A nanobody against a bacterial protein-tyrosine-phosphatase

The binder covers a patch of a protein-tyrosine-phosphatase from Gammaproteobacteria where the N-terminus, strands, loops and helices come together. This surface mixes aromatic and aliphatic side chains with charged groups and exposed backbone.

Target sequence: MFKRILFVCTGNICRSAMAEGMLRAQLDDSFEVASAGIGALIGHPADEHAREILAGQGIDIAAHRARQATTQVLRWADLVLCMEKHHVEEVHRIDPTSRGKTFLVGHWQDRYEVPDPYRQGREAFVQTLGELTDTLATWLPKLR

Starting nanobody sequence: EVQLVESGGGLVQAGGSLRLSCVASGIDISSRIMAWYRQPPGNERDWVATIFYGLLAYADSVKGRFTVSRDNAKNTLYLQMNSLEPEDTATYYCWDFGSRIWGQGTLVTVSS

Structure prediction before any mutation:
């Protein structure tokens, strides 16, 4: 049974930070959920909208700090879930040995890509919340 | 304890076919991310194929020629290799991402 789940997006302040918090809230303490970015805004907190919207769901990601998806970070994971196809391609380039465990978060939804809400206002993040809720629901029965 | 035992390797001519098996014990492969890797002589292990429920993924170099599958009743993972090329020569290993256990491998040699 795999326990270490890594979400990957570009900056690691929006989509992957939200997905990390959302999935962690639905799994028990035996799981380790994390996130990283392929072009991370290293050290930055999650986007203000991401933090506010998740706080409204009872999910606290205030402690999140963006980090780069390095070979070491990728190899820590048992499963790598990416927001877009080009994120999957970049993970394959950074660590070819991680190719076999790296998939789109939207894989089970006909390979749906979760759009980047960055700089697009609060409503874009509300939509991202809904899309991540739907995509994570397709993964949860397979993780438990 | 988890154990993975590969078999089915051997010598085959280019253009030929071969089917590898990996019998697992100590895990139920039906719920695992299972993969085939290969190690060409003098090189590092390369990813070949992954299976997880209905998800199937392949390295570009084998796509269209190799098929990963499993028989859950036998707890066995398979790799069907068609249209084999000399560059496919390697020791093939099965892998369970959850337990991070390798088998001993099975050697495939493709002659020109």
């Amino acid at each position: 049974m795999f326990k270490r789940i890594l979400f990957v997006c570009t900056g690691n302040i929006c989509r992957s930070a939200m997905a990390e918090g959302m999935l962690r809230a639905q799994l028990d303490d035996s799981f380790e959920v994390a996130s990283a970015g392929i072009g991370a805004l290293i050290g930055h907190p999650a986007d203000e909208h991401a933090r506010e919207i998740l706080a409204g769901q009872g999910i606290d990601i205030a402690a999140h700090r963006a980090r780069q998806a390095t070979t070491q970070v990728l190899r820590w994971a048992d499963l790598v879930l990416c927001m877009e196809k080009h994120h999957v391609e970049e993970v394959h380039r950074i660590d070819p040995t991680s190719r076999g465990k790296t998939f789109l978060v939207g894989h089970w939804q006909d390979r749906y890509e979760v759009p980047d809400p960055y700089r697009q206002g609060r409503e874009a993040f509300v939509q991202t919340l809904g899309e991540l809720t739907d995509t994570l629901a397709t993964w949860l029965p397979k993780l438990r | 304890e988890v154990q993975l035992v590969e078999s089915g390797g051997g010598l085959v001519q280019a253009g030929g076919s071969l089917r590898l098996s990996c019998v697992a014990s100590g895990i139920d492969i039906s719920s695992r991310i299972m993969a085939w890797y290969r190690q060409p002589p003098g090189n590092e292990r390369d990813w070949v194929a992954t299976i997880f429920y209905g998800l199937l993924a392949y390295a570009d170099s084998v796509k269209g020629r190799f098929t990963v599958s499993r028989d859950n009743a036998k707890n066995t993972l398979y790799l069907q290799m068609n249209s084999l090329e000399p560059e496919d020569t390697a020791t093939y290993y099965c892998w369970d991402f959850g337990s991070r256990i390798w088998g001993q491998g099975t050697l495939v040699t493709v002659s020109s």

All structures and binding effects described here are computed, and none is measured. Residues are numbered sequentially along each chain, without an antibody numbering scheme. Each variant makes a single replacement in the baseline, the best design up to that point.

What happens on changing the binder's phenylalanine 97 to leucine? This CDR3 ring rests against the target's Gly100 and Lys101. The variant is expected to be a much weaker binder, and the baseline stays. No reliable binding arrangement emerges, perhaps because leucine cannot reproduce the broad, flat face that the ring lays on this loop.

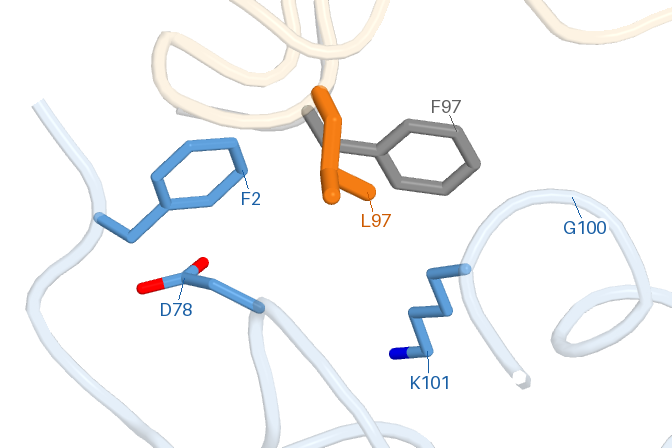
Phenylalanine 97 to leucine, with the old side chain gray, the new one orange, and the target's Phe2, Asp78, Gly100 and Lys101 blue. Each close-up shows one of several predicted models, with close polar atoms joined by dashes; a bond that most other predictions lack is treated as absent in the text.

How does serine 31 to threonine fare? The binder's Ser31, in CDR1, only grazes the target's Phe2. The replacement is expected to enhance affinity, and it joins the baseline. Threonine touches Phe2 just as lightly, so the contacts do not explain the gain.

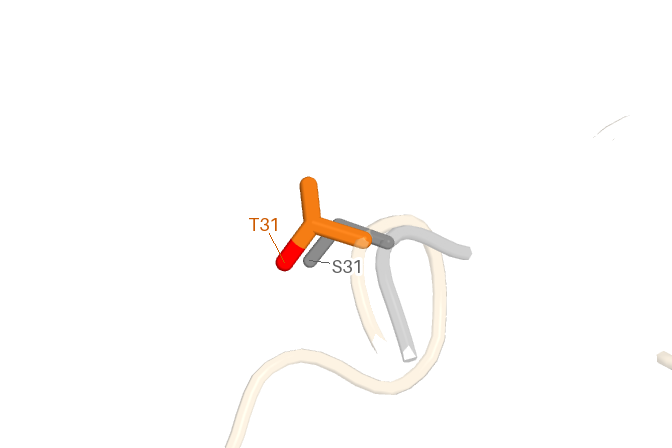
Serine 31 to threonine, with no target residue near enough to draw.

What about isoleucine 33 to proline, further along CDR1? The isoleucine sits against the target's Phe2 and Leu79. The predicted effect is strongly negative, so it is not kept. Proline retains Phe2 but loses Leu79. Its compact ring probably covers too little of this hydrophobic spot and may also strain the backbone.

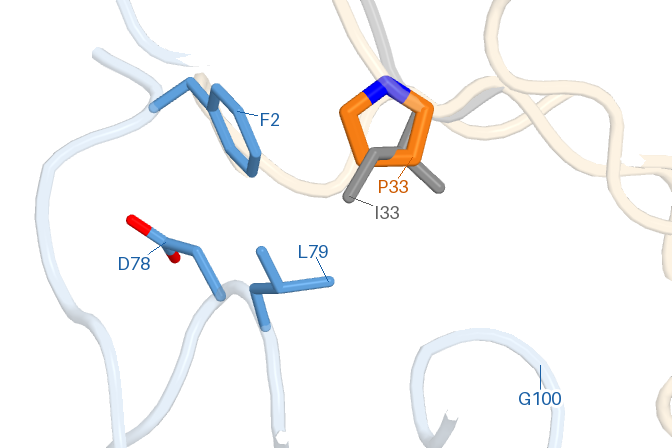
Isoleucine 33 to proline beside the target's Phe2, Asp78, Leu79 and Gly100.

What comes of phenylalanine 52 to tyrosine? This CDR2 residue nestles among the target's Phe2, Trp108, Trp139 and Lys142. The variant underperforms by a wide margin in silico and is dropped. Its placement on the target becomes uncertain. The added hydroxyl may be crowded, or buried without a hydrogen-bond partner, in these largely aromatic surroundings.

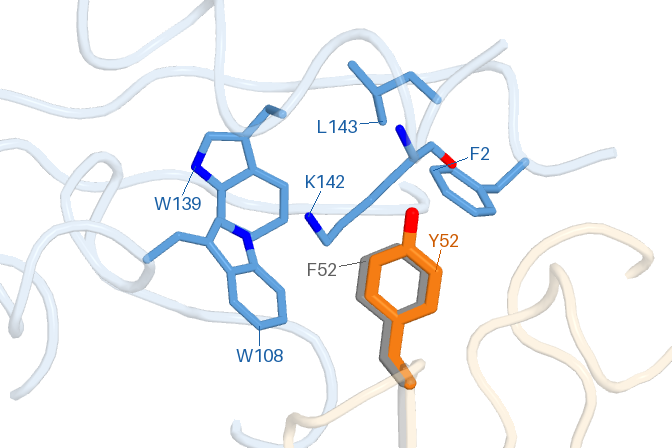
Phenylalanine 52 to tyrosine, overlaid on the baseline pose near the target's Phe2, Trp108, Trp139 and Lys142.

What does methionine 34 to leucine do? The binder's Met34, in CDR1, has no lasting contact with the target. The replacement is expected to reduce affinity, so methionine remains. Leucine makes no steady contact either. This position usually faces a nanobody's core, so the cost may come indirectly, through altered support for the loop.

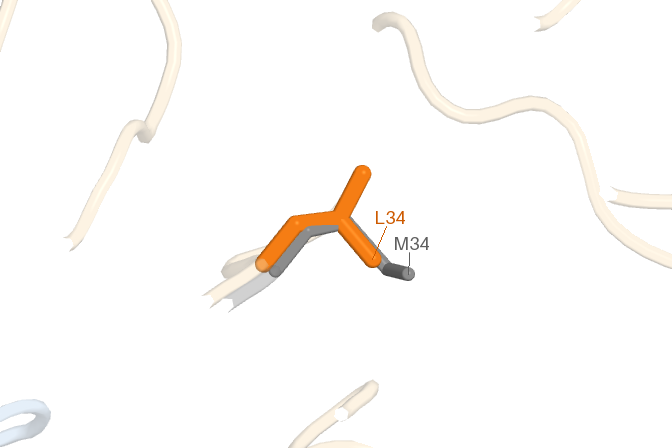
Methionine 34 to leucine, with no target residue in drawing range.

Back in CDR3, how does phenylalanine 97 to methionine compare? The ring in question lies on the target's Gly100 and Lys101. This variant is expected to be a far weaker binder and is set aside. As with leucine, no dependable pose is found, which suggests that hydrophobicity alone cannot substitute for the ring's shape.

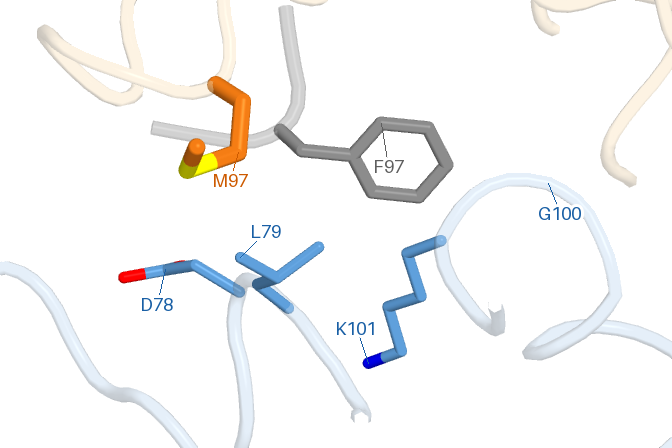
Phenylalanine 97 to methionine near the target's Asp78, Leu79, Gly100 and Lys101.

What follows from threonine 50 to leucine? The binder's Thr50, in CDR2, presses against the target's Gly100 and hydrogen-bonds to its backbone. Affinity is expected to fall sharply, and threonine is retained. The complex has no well-defined arrangement. Leucine lacks a hydroxyl and adds bulk, either of which could spoil a close approach to the target's backbone.

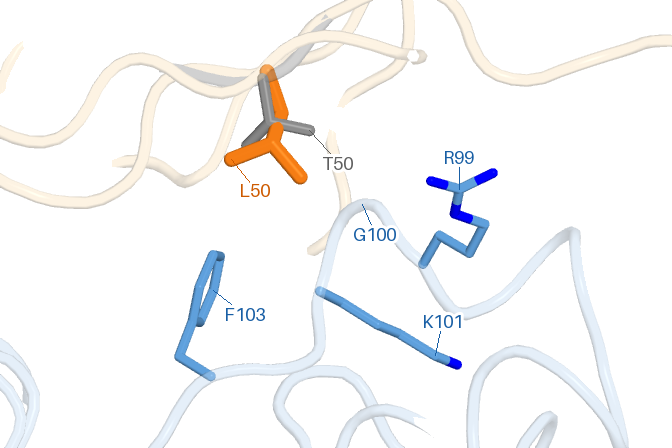
Threonine 50 to leucine, overlaid on the baseline pose by the target's Arg99, Gly100, Lys101 and Phe103.

How does isoleucine 33 to phenylalanine turn out? Isoleucine here contacts the target's Phe2 and Leu79. The variant outperforms the baseline in silico and takes its place. The ring keeps those partners and extends to Lys101 and Phe103, probably filling the hydrophobic spot more completely.

Other contacts shift with it. The binder's Thr50 now leans on the target's Phe103, while Thr50 and Phe97 stop packing against the target's Gly100. The binder's Tyr37 also gives up a hydrogen bond to the backbone of the target's Thr97.

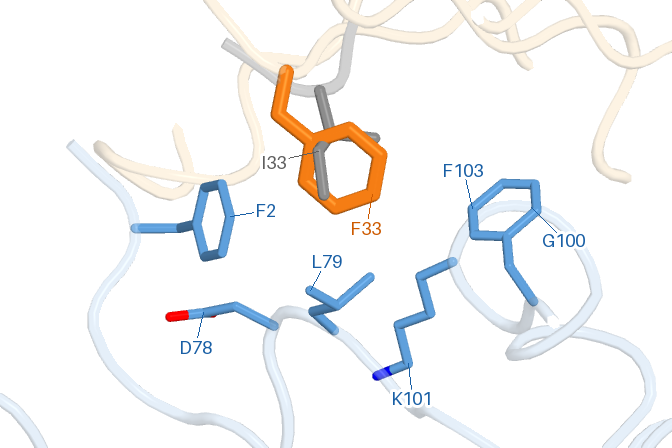
Isoleucine 33 to phenylalanine among the target's Phe2, Leu79, Lys101 and Phe103.

And phenylalanine 33 to tryptophan? The baseline's ring lies among the target's Phe2, Leu79, Lys101 and Phe103. The predicted effect is large and negative, and phenylalanine stays. The variant cannot be placed with confidence, plausibly because tryptophan's fused rings exceed the available space.

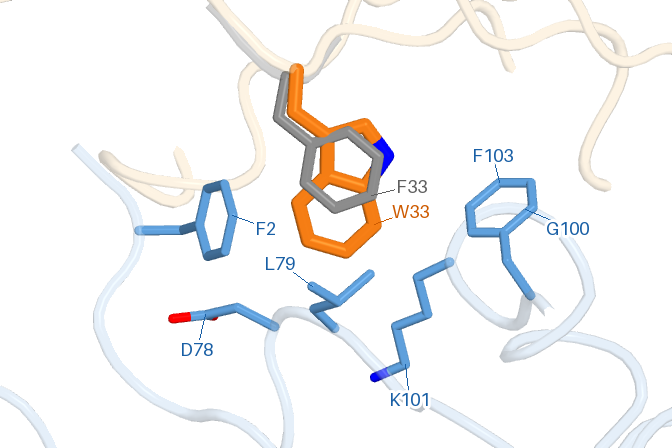
Phenylalanine 33 to tryptophan, overlaid on the baseline pose among the target's Phe2, Leu79, Lys101 and Phe103.

What is the effect of glycine 54 to glutamate? This CDR2 glycine just brushes the target's Trp108. Expected affinity is essentially unchanged, and the baseline keeps glycine. Glutamate skims Trp108 and Lys142 without forming a salt bridge, so its charge probably remains mostly in solvent.

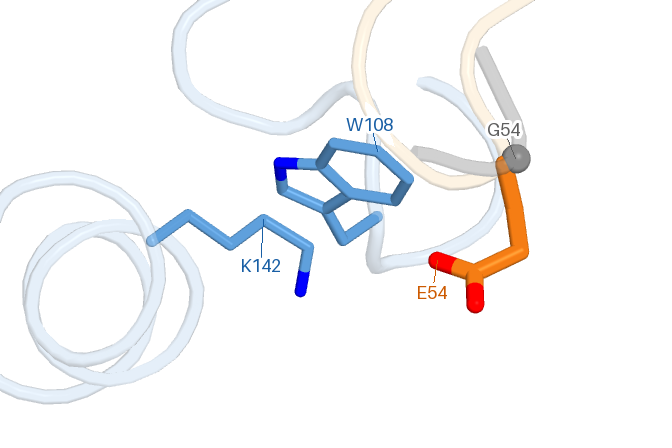
Glycine 54 to glutamate near the target's Trp108 and Lys142.

What about threonine 50 to valine? The binder's threonine now rests on the target's Phe103 and still hydrogen-bonds to the Gly100 backbone. The replacement is expected to reduce affinity greatly and is not adopted. No trustworthy pose results. Valine has nearly threonine's shape, with a methyl in place of the hydroxyl, so the lost hydrogen bond is the likeliest cause for both valine and leucine.

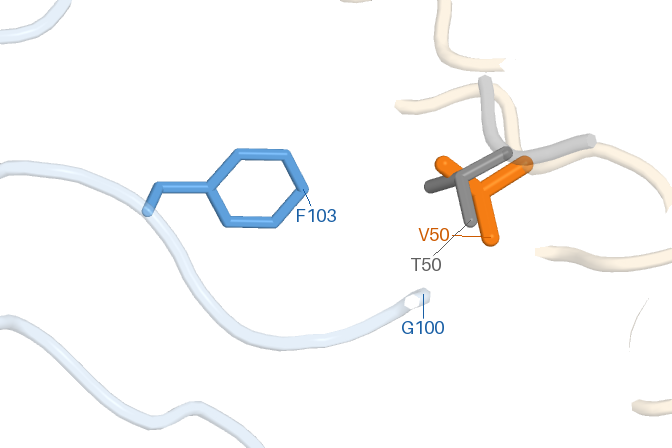
Threonine 50 to valine beside the target's Gly100 and Phe103.

Where does phenylalanine 33 to leucine lead? The ring's partners on the target are Phe2, Leu79, Lys101 and Phe103. The variant performs about equally in silico, so the baseline is unchanged. Leucine misses Leu79 but reaches the rest. Meanwhile the binder's Arg32 settles on the target's Met1, Tyr37 regains its bond to the Thr97 backbone, and Phe97 returns to Gly100. These gains may offset the loss, and aromaticity appears optional at position 33.

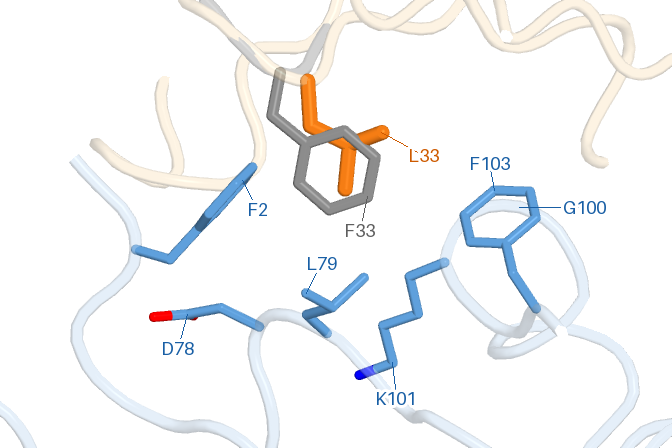
Phenylalanine 33 to leucine among the target's Phe2, Leu79, Lys101 and Phe103.

How does aspartate 28 to threonine behave? This CDR1 aspartate makes no consistent contact with the target. The predicted effect is neutral, and the replacement is not carried forward. Threonine also stays clear, so the charge here seems to matter little.

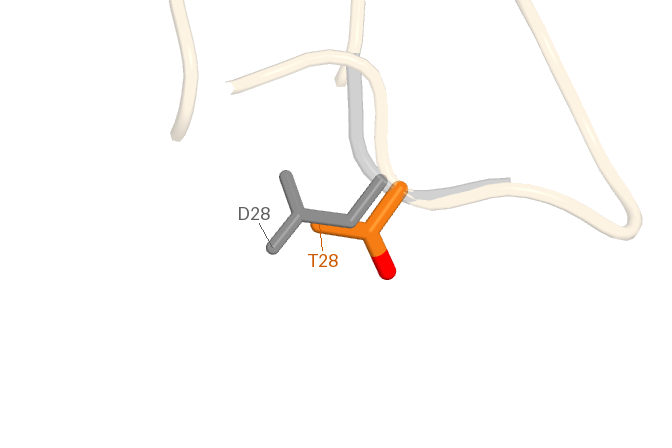
Aspartate 28 to threonine, with no target residue close enough to show.

What results from arginine 32 to isoleucine? In the baseline, this CDR1 arginine only glances off the target's Met1. The variant is expected to be a much weaker binder and is discarded. Isoleucine has no steady target contact, and the binder's Thr50 loses its packing on Phe103. A branched, hydrophobic side chain here may distort CDR1 and shift how the binder sits.

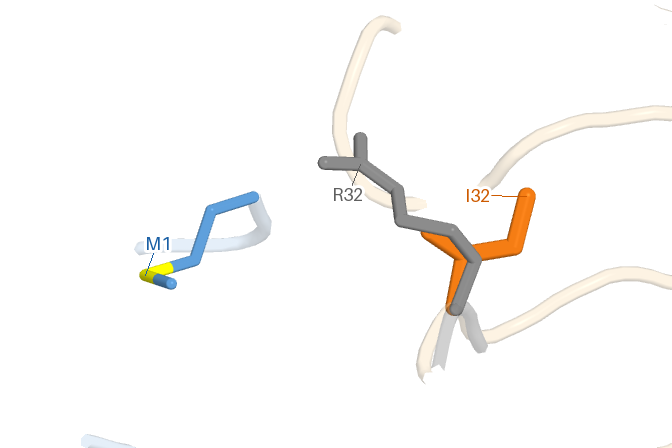
Arginine 32 to isoleucine near the target's Met1.

What does glycine 54 to aspartate bring? The binder's glycine has only its faint contact with the target's Trp108. Expected affinity stays about level, and glycine again remains. Aspartate likewise just grazes Trp108. Together with glutamate, it points to an edge position where an acid is tolerated but adds little.

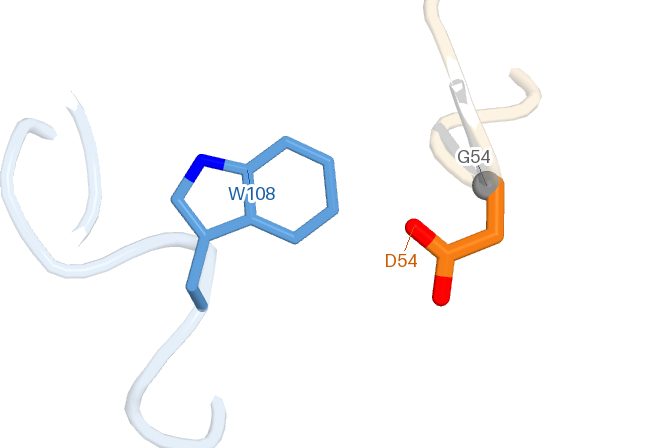
Glycine 54 to aspartate next to the target's Trp108.

What happens with leucine 55 to arginine? This CDR2 leucine lies against the target's Phe103, His107 and Trp108. The variant underperforms heavily in silico, so leucine is kept. No credible binding mode appears. A long, charged side chain probably fits poorly where a compact hydrophobic one was sheltered by rings.

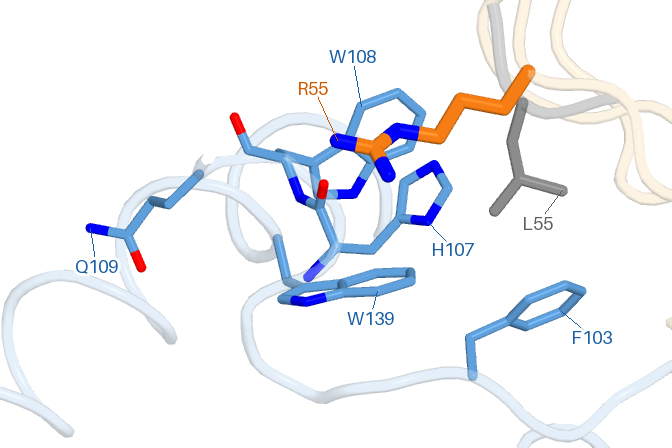
Leucine 55 to arginine, overlaid on the baseline pose by the target's Phe103, His107 and Trp108.

How does phenylalanine 33 to lysine compare? The phenylalanine contacts the target's Phe2, Leu79, Lys101 and Phe103. A steep drop in affinity is expected, and the baseline stands. The pose is left unresolved, probably because lysine brings a positive charge into a hydrophobic spot right beside the target's own Lys101.

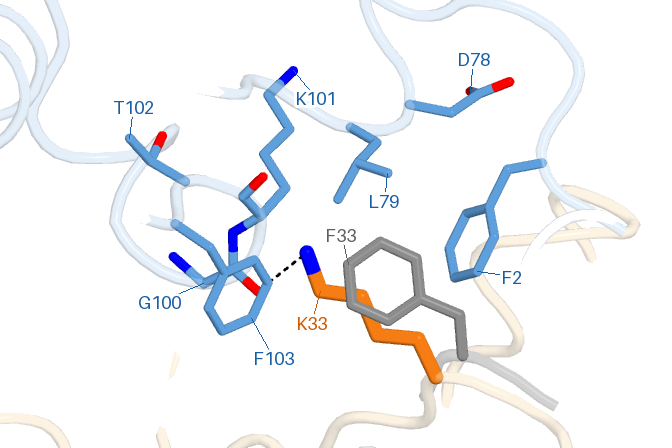
Phenylalanine 33 to lysine among the target's Phe2, Leu79, Lys101 and Phe103.

What comes of arginine 32 to serine? The binder's arginine makes only fleeting contact with the target's Met1. The variant is expected to be a stronger binder and becomes the baseline. Serine has no steady target contact, so direct interactions do not account for the gain. Isoleucine also loses Met1, so the difference may lie in how well a small, polar residue suits the loop.

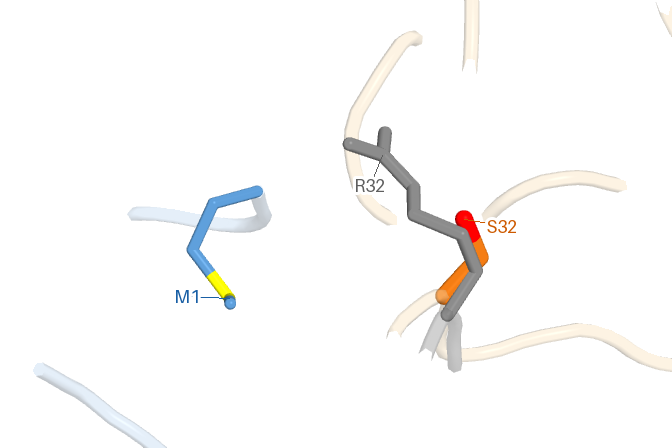
Arginine 32 to serine near the target's Met1.

The best design overall carries serine 31 to threonine, arginine 32 to serine and isoleucine 33 to phenylalanine, all in CDR1. It is expected to be a much stronger binder than the starting nanobody, and its interface is modelled with confidence.

Final sequence: EVQLVESGGGLVQAGGSLRLSCVASGIDISTSFMAWYRQPPGNERDWVATIFYGLLAYADSVKGRFTVSRDNAKNTLYLQMNSLEPEDTATYYCWDFGSRIWGQGTLVTVSS

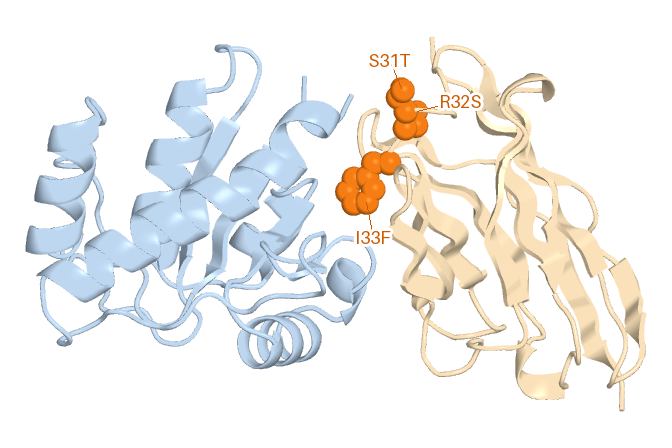
The whole final complex, with the target pale blue, the binder pale orange, and side chains that differ from the start as orange spheres.

What does this target want from a binder? The predictions favor well-fitted hydrophobic side chains over its Phe2, Leu79, Phe103 and neighboring tryptophans. Binder position 33 does best with phenylalanine or leucine, and poorly with proline, tryptophan or lysine. Phenylalanine is preferred to tyrosine at 52, against the target's Phe2, Trp139 and Lys142, and to leucine or methionine at 97, against Lys101. Position 55 favors leucine over arginine, and position 50 favors threonine, apparently for its hydrogen bond to the target's Gly100 backbone.

Other modelled contacts go untested. The binder's Trp47 rests on the target's Arg99 and Gly100, Tyr53 on Lys142, and Ala57 on Phe103. The binder's Arg100 forms a salt bridge with Asp78 and hydrogen-bonds to the backbone of Trp76 and Ala77, despite the like charge of the target's Arg4 nearby.

At the binder's margins, the predictions favor threonine at 31, serine at 32 and methionine at 34, and are indifferent to the replacements tried at 28 and 54. They argue for avoiding isoleucine at 32, and for keeping charge, excess bulk and unpaired polar groups out of the hydrophobic center.